# Tuning a minibinder against a Gcp-like protein

The target is a Gcp-like domain-containing protein from the Patescibacteria group: MGNIILNIDASETKKVKVIISENKKVLVVKQSQDSKAESTLSLIKEALNQINIKIEDIDKIYVNQGPGSFTGLRIGLSIANTVSFLLLKKVNDEELGSIVEPIYQM

The starting design is an 88-residue minibinder: MSRREARRLREEFERLASRYGQLNVIIRIYLEFLRDDSPENRREVRRLRREAARLARKLERVLRRLERGGEPGVEEMREYVEDLRRLA

Predicted complex (target, then binder):
């Protein structure tokens, strides 16, 4: 059984994409035209349910750091960093305890 | 407002908002993903909600100061905070 990877991309304005894969094999893709925090978490829950796994089954997390939407990026990063904190899983291959931050255009 | 004060307030906003987001996401995960309805978890959720409320008040004070100082982007910052608040 390979690594279960959660990928979150909220870099585009008012869009969010969630992908769960096992190594390089895509298991589920979910998208929404609503990148608010509640919608993003619901999308993750829907993706987990579709493939019948729990959030604890995620082995690592990838999140788009930008550049992009101010609100969307912060929401995606907040969720990724918090799941990392609760489950002790790496975000963007950074050391445990690291917090990934948005990349601002300027 | 001076550039130094604006930078200080924006840094404070980021620190407070990061912790605020963490708390509200944790609360939502407890309620929706883990679904452990023990007395211990209910007590922890109540504690987290109290801390989040304290952070929300600090965030509001920082946002008001940035707004009074004429800093751009405060509306987006408020929207972000409100989105996080609705999680819990």
């Amino acid at each position: 059984m390979g690594n279960i990877i959660l990928n979150i991309d909220a870099s585009e304005t008012k869009k969010v994409k969630v992908i769960i894969s096992e190594n390089k094999k895509v298991l589920v893709v979910k998208q929404s035209q609503d990148s608010k925090a509640e919608s993003t978490l619901s999308l993750i829950k829907e993706a987990l349910n579709q493939i019948n796994i729990k959030i604890e089954d995620i082995d690592k997390i990838y999140v788009n750091q930008g550049p992009g939407s101010f609100t969307g990026l912060r929401i995606g990063l907040s969720i990724a960093n918090t799941v990392s904190f609760l489950l002790l899983k790496k975000v963007n291959d950074e050391e445990l305890g690291s917090i990934v931050e948005p990349i601002y255009q300027m | 407002m001076s550039r130094r004060e604006a930078r200080r307030l924006r840094e404070e906003f980021e620190r407070l908002a990061s912790r605020y987001g963490q708390l509200n996401v944790i609360i939502r995960i407890y309620l929706e993903f883990l679904r452990d309805d023990s007395p211990e978890n209910r007590r922890e959720v109540r504690r987290l909600r109290r801390e989040a409320a304290r952070l929300a008040r600090k965030l509001e004070r920082v946002l008001r100061r940035l707004e009074r100082g004429g800093e751009p982007g405060v509306e987006e910052m408020r929207e972000y905070v409100e989105d996080l608040r609705r999680l819990a």

The site is largely helical, with hydrophobic target residues such as L41, F70, I75 and L86 lying among the charged E38, K45 and R74. The binder meets it with helices 1 and 3, and the starting design is the first lead. All structures and binding effects here are computed, and none has been tested experimentally.

## 1. G21A/Q22L/M77F/Y80A

True or false: G21A/Q22L/M77F/Y80A would boost affinity. False; predicted affinity stays about level, so the lead is unchanged.

On helix 1, A21 only grazes the target, while L22 packs on target S78 and gains a backbone hydrogen bond there. On helix 3, shrinking Y80 to alanine gives up target R74 and I75, and both F77 and A80 settle against target F70. Binder F13, E14 and A17 also reach F70, but V25, I26 and R28 each lose packing. Gains and losses may cancel.

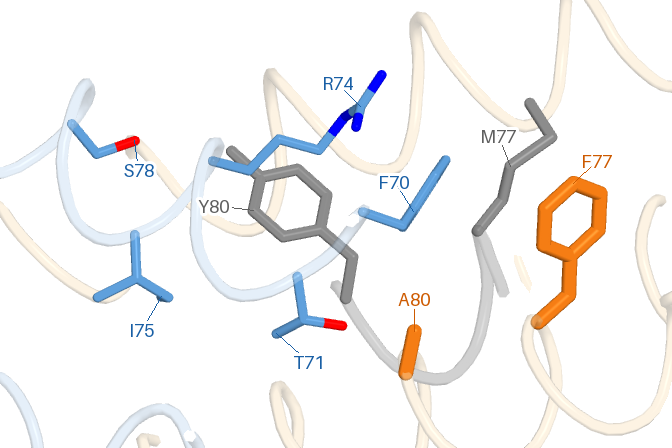
Y80A and M77F near target F70, R74 and I75, with old side chains in gray, new ones in orange and target residues in blue. Here and below, any dashes link polar atoms that lie close in one sampled model; the text follows the consensus of the predictions, so the two can differ.

## 2. F33Y

Does F33Y bring stronger binding than the current lead? No, predicted binding weakens.

Binder F33, on helix 1, packs among target L41, K45, L48 and I55. Tyrosine donates a hydrogen bond to the L41 backbone but no longer packs on L41 or L48. The hydroxyl probably costs more in this oily pocket than its bond repays.

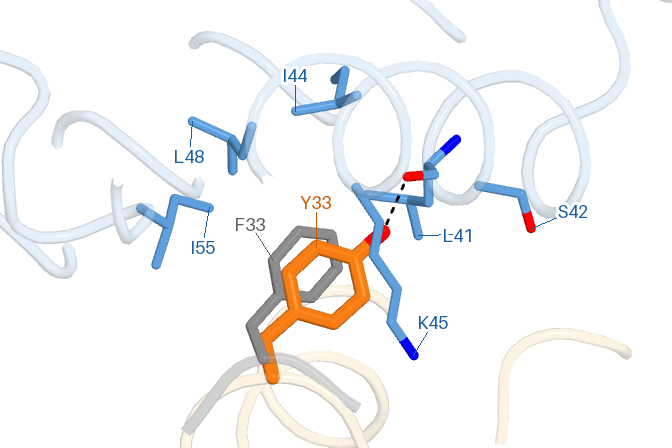
F33Y with target L41, K45, L48 and I55.

## 3. Q22P

Would Q22P be a step backward? Yes, modeled binding worsens sharply.

Binder Q22 only brushes target S78, T82 and F85. Proline packs on S78, but the pose shifts: I26 loses target F85, I29 trades L86 for L41 and T82, and V25 moves from T82 to S78. Lacking a backbone NH, proline probably distorts helix 1.

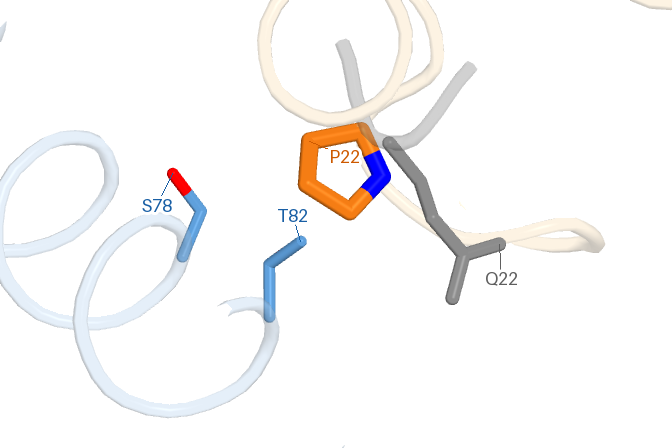
Q22P with target S78 and T82, the old binder laid onto the new pose.

## 4. I29F/E32Y/E76I/D83Y

Would I29F/E32Y/E76I/D83Y count as affinity maturation? No, it severely erodes predicted affinity.

In the current lead, I29 packs on target L86, E32 forms a salt bridge with K45, E76 rests on F70, and D83 lies against K36 and I75. Three acids disappear and three bulky rings arrive. The variant cannot be placed reliably on the target, so no single substitution can be blamed.

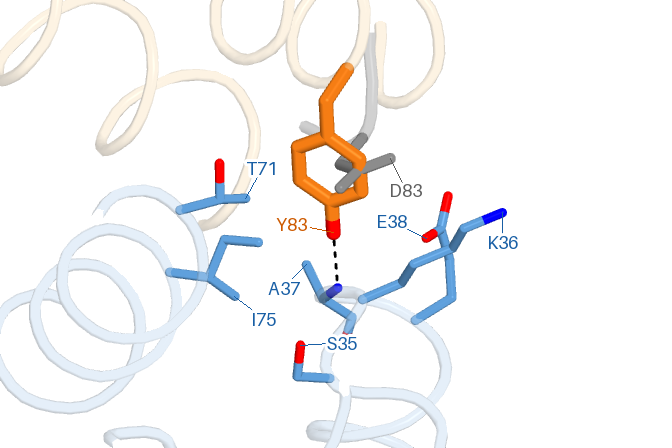
D83Y with target K36, A37 and I75.

## 5. R28M/F33H/E76K/M77L

With R28M/F33H/E76K/M77L, is binding tightened or loosened? Greatly loosened, by the look of the prediction.

Methionine cannot keep binder R28's salt bridge to target E38, and histidine is more polar than the F33 it replaces in the hydrophobic pocket. Positions 76 and 77, near target F70, change too, the former reversing its charge. Any of these could matter, and no trustworthy pose emerges to separate them.

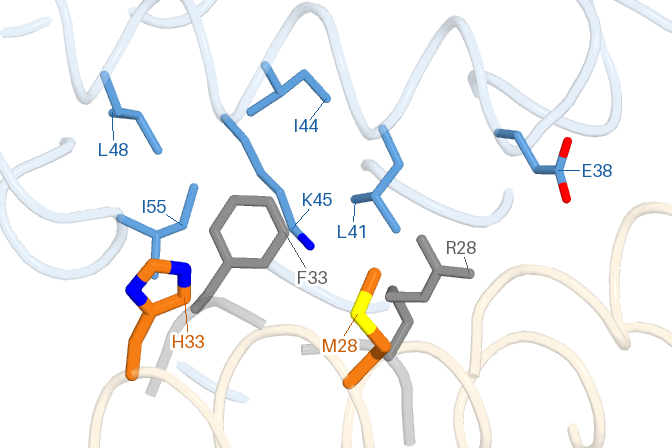
F33H and R28M with target E38, L41, L48 and I55.

## 6. E14V

Suppose the budget covers only variants that improve binding. Does E14V qualify? It doesn't; predicted binding drops steeply.

Binder E14, on helix 1, forms a salt bridge with target R74, which valine hardly reaches. Binder R28 also loses its packing on target E38, and E76 on F70. Removing the negative charge beside R74 may be the cause, though valine is also a poorer helix former.

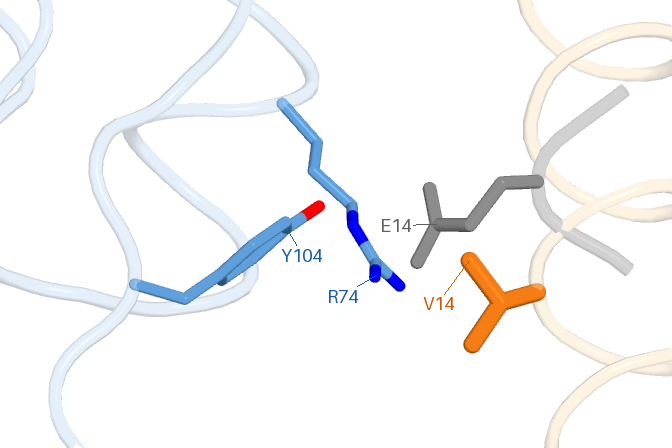
E14V with target R74 and Y104.

## 7. Y80I

True or false: Y80I would raise affinity. False; computed affinity falls a long way.

The ring of binder Y80 lies on target R74 and I75, whereas isoleucine packs on F70 instead. Binder R28, E76 and D83 lose packing as well. Losing the ring may explain this, yet alanine is tolerated here in trial 1. Its companion substitutions may compensate, or branched isoleucine may fit helix 3 especially badly.

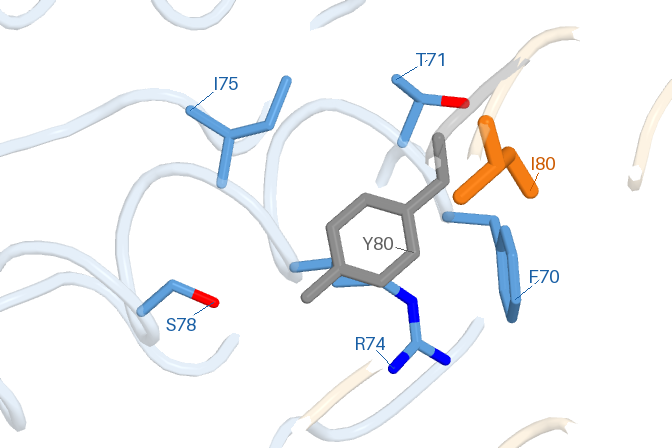
Y80I with target F70, R74 and I75.

## 8. L84M

Does L84M bind more strongly than the current lead? Yes, stronger binding is predicted, and this variant becomes the lead.

Binder L84, on helix 3, only skims target A37 and S78. Methionine packs on A37 and I75, probably because its longer, flexible chain reaches where leucine cannot. Binder Q22 gains packing on target T82, while D83 lets go of I75.

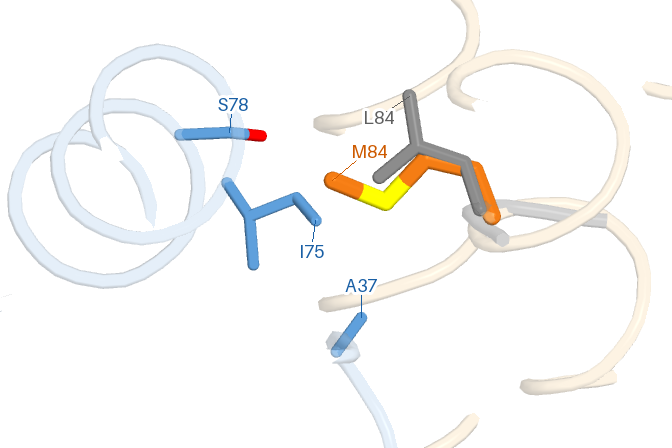
L84M with target A37, I75 and S78.

## 9. S18M/Q22I/Y80F/D83N

Would S18M/Q22I/Y80F/D83N set the binder back? No, it is a predicted step forward, and all four substitutions join L84M in the current lead.

Binder S18 has no lasting contact, but M18 reaches target L77 and I99. Where Q22 packs only on T82, I22 adds N81, F85 and a backbone hydrogen bond to T82. F80 keeps R74 and I75 without the hydroxyl. N83 keeps the hydrogen bond to the A37 backbone and regains I75, which binder M84 loses. Broader hydrophobic coverage by helix 1 is a plausible reason, but the credit belongs to the group.

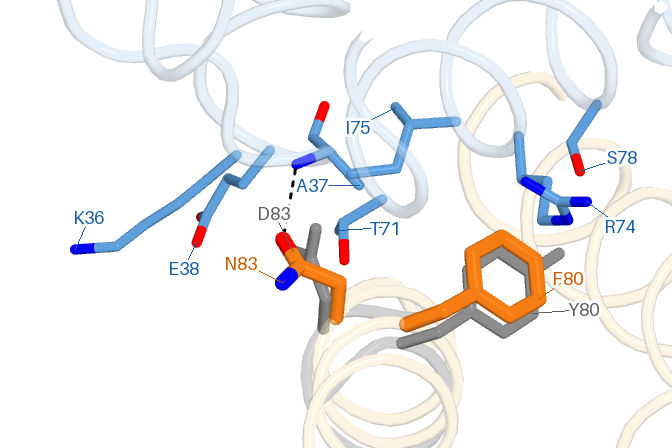
D83N and Y80F with target K36, A37, R74 and I75.

## 10. G21S/V25W/L34H/E79D

Is G21S/V25W/L34H/E79D an affinity-maturing change? No, it erodes predicted affinity.

Binder W25 keeps valine's contacts with target S78, I79 and T82, reaches A37 and L41, and hydrogen-bonds to S78. However, I22 loses its bond to target T82, R28 loses L41 and I29 loses L86, suggesting that the large ring displaces its neighbors. The shorter D79 also gives up a hydrogen bond to target T71, while S21 and H34 touch little or nothing. The responsible substitution is not isolated.

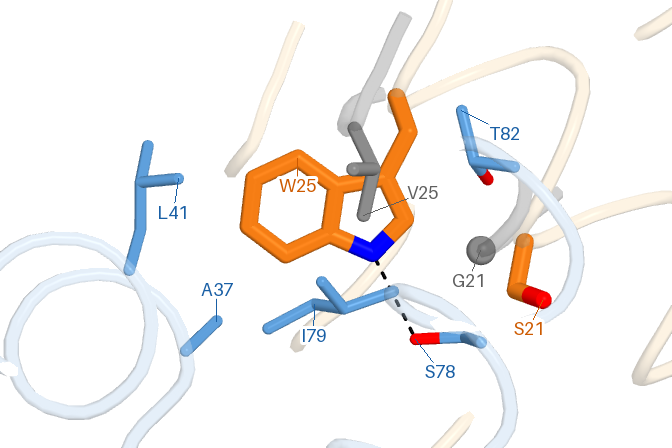
V25W and G21S with target A37, L41, S78, I79 and T82.

## 11. E14D

Does E14D tighten or loosen binding? Seemingly neither, in the model, so E14 stays.

Aspartate is shorter and loses the salt bridge to target R74, with little consequence. The bridge itself therefore cannot fully explain trial 6. A nearby negative charge may be enough, although this lead also has other contacts to rely on.

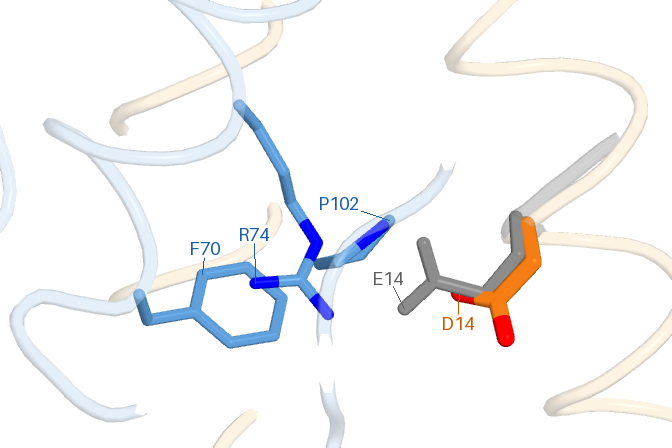
E14D with target F70, R74 and P102.

## 12. I26M

On a budget reserved for better binders, does I26M make the cut? It does; predicted binding goes up, and M26 enters the current lead.

Binder I26, on helix 1, packs on target T82 and L86. Methionine keeps both and adds F85, while binder M84 recovers target I75. As at position 84, an unbranched hydrophobic chain seems to follow the surface better.

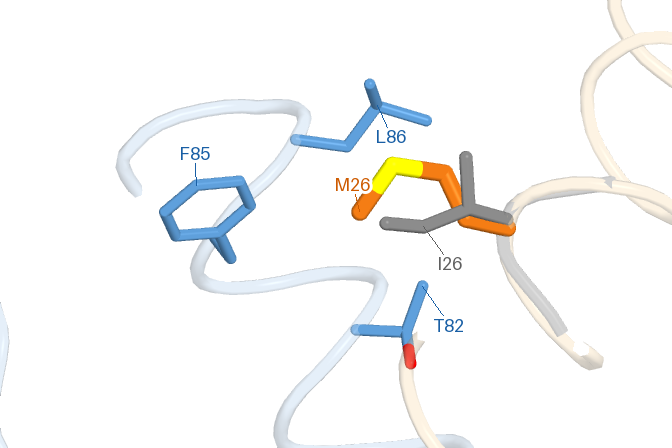
I26M with target T82, F85 and L86.

## 13. R35N

True or false: R35N would improve affinity. False; predicted affinity is about level, and R35 stays.

Binder R35 sits in a loop near the likewise positive target K45. Asparagine removes that pairing but forms no steady contact. The repulsion is probably mild, perhaps because water screens it.

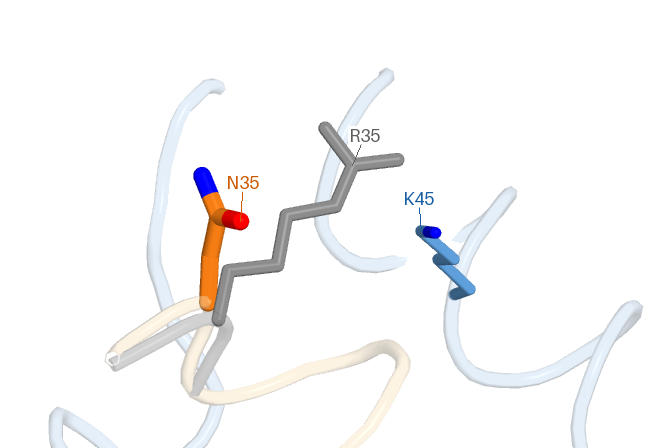
R35N with target K45.

## 14. E14F/M18L/E32W/E76Y

Does E14F/M18L/E32W/E76Y strengthen binding over the current lead? No, predicted binding is far weaker.

Aromatic rings replace three binder glutamates: E14, which pairs with target R74 and hydrogen-bonds to Y104; E32, which pairs with K45; and E76, which rests by F70 and T71. M18, on L77 and I99, is shortened too. Lost charge pairing and added bulk are both suspects, but without a dependable pose the cause stays open.

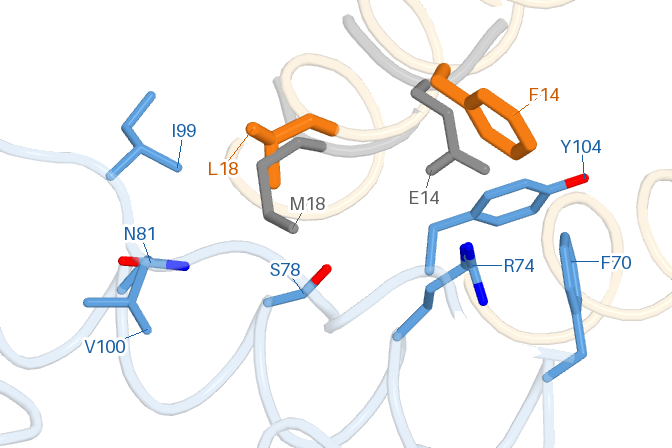
M18L and E14F with target R74, I99 and Y104.

## 15. F13W

Would F13W be a step backward? No, the prediction is more like standing still, and F13 remains.

Binder F13, on helix 1, packs on target F70. Tryptophan keeps that contact and extends to R74. The added contact brings no clear gain, so either ring appears adequate.

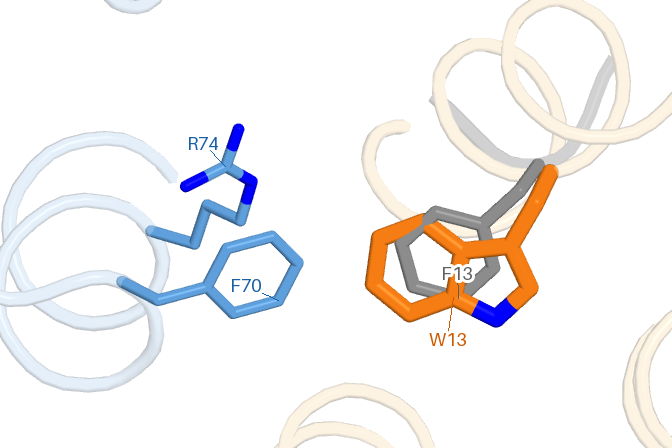
F13W with target F70 and R74.

## 16. N83Q

Would N83Q mature the binder's affinity? No, computed affinity stays flat, and the lead keeps N83.

Glutamine preserves packing on target K36 and I75 and the hydrogen bond to the A37 backbone. Packing on A37 goes, as does binder E79's hydrogen bond to target T71. Either amide seems to serve at this helix 3 position.

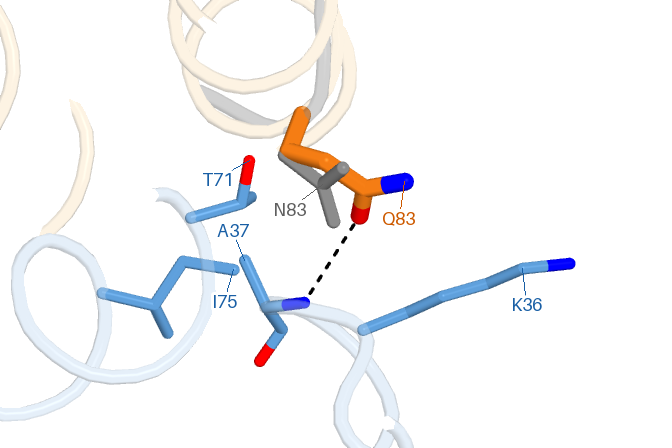
N83Q with target K36, A37, T71 and I75.

## 17. E76D

With E76D, is binding tighter or looser? Apparently neither, as modeled, so E76 is retained.

Both acids on helix 3 pack on target F70 and make a backbone hydrogen bond with T71. These contacts apparently do not need glutamate's extra length.

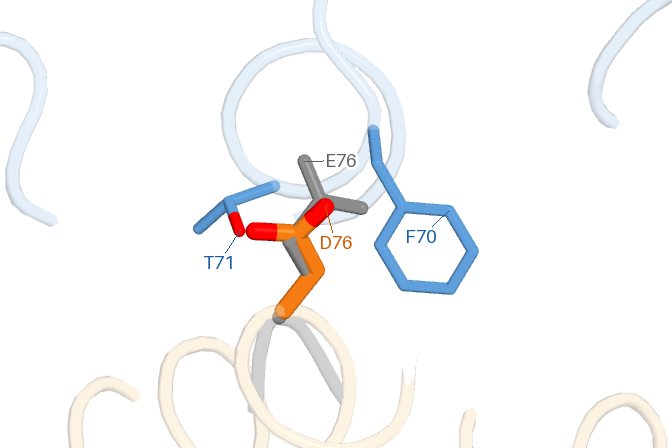
E76D with target F70 and T71.

## 18. I22A/M26F/L34Q/L87R

If only improved binders can be afforded, does I22A/M26F/L34Q/L87R qualify? It doesn't; predicted binding falls sharply.

The binder's I22, on target N81 and T82, is cut short, and flexible M26 becomes a rigid ring. L34, on target E56, turns polar, while L87, on A37, E38 and L41, gains a charge. Disrupted hydrophobic packing is a reasonable guess, but no credible pose is available to check it.

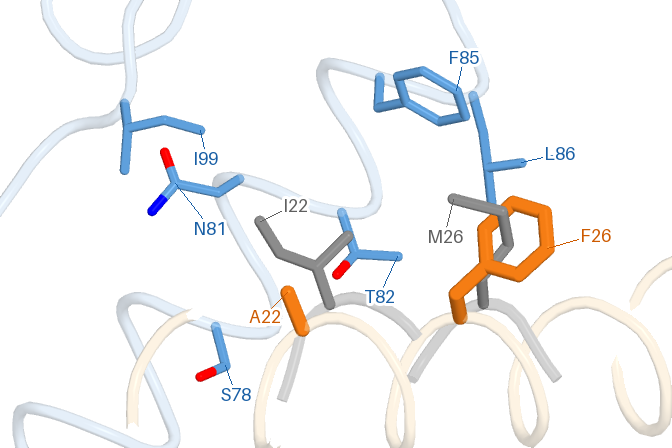
I22A and M26F with target N81, T82, F85 and L86.

## What this target wants

The best design comes from trial 12. It carries S18M/Q22I/I26M/Y80F/D83N/L84M, has a confidently modeled interface, and is predicted to bind far better than the start.

Its sequence is: MSRREARRLREEFERLAMRYGILNVMIRIYLEFLRDDSPENRREVRRLRREAARLARKLERVLRRLERGGEPGVEEMREFVENMRRLA

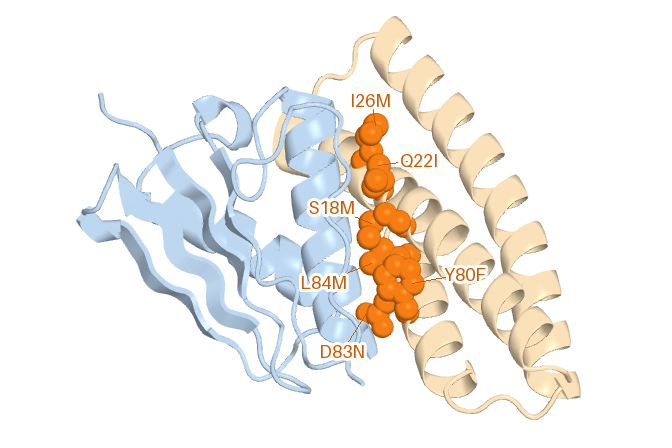
The final complex, with the target in pale blue, the binder in pale orange and side chains that differ from the start as orange spheres.

The predictions favor a hydrophobic stripe along binder helix 1: M18 on target L77 and I99, then I22, V25, M26 and I29 across the surface from S78 to L86, and F33 in the pocket of L41, L48 and I55. On helix 3 they favor an aromatic residue at 80 over target R74 and I75, with M84 and L87 alongside. The clearest individual gains come from methionine at binder positions 26 and 84.

Around this core, the favored design pairs binder E14 with target R74, R28 with E38 and E32 with K45, though the last two are never tested alone. Either acid is tolerated at binder positions 14 and 76, either amide at 83, and phenylalanine or tryptophan at 13.

The predictions disfavor proline at 22, tyrosine at 33, valine at 14 and isoleucine at 80. Combinations that replace several interface acids with bulky hydrophobic residues also fare poorly, as does the one that puts tryptophan at 25. An added contact seems most useful when the surrounding packing survives.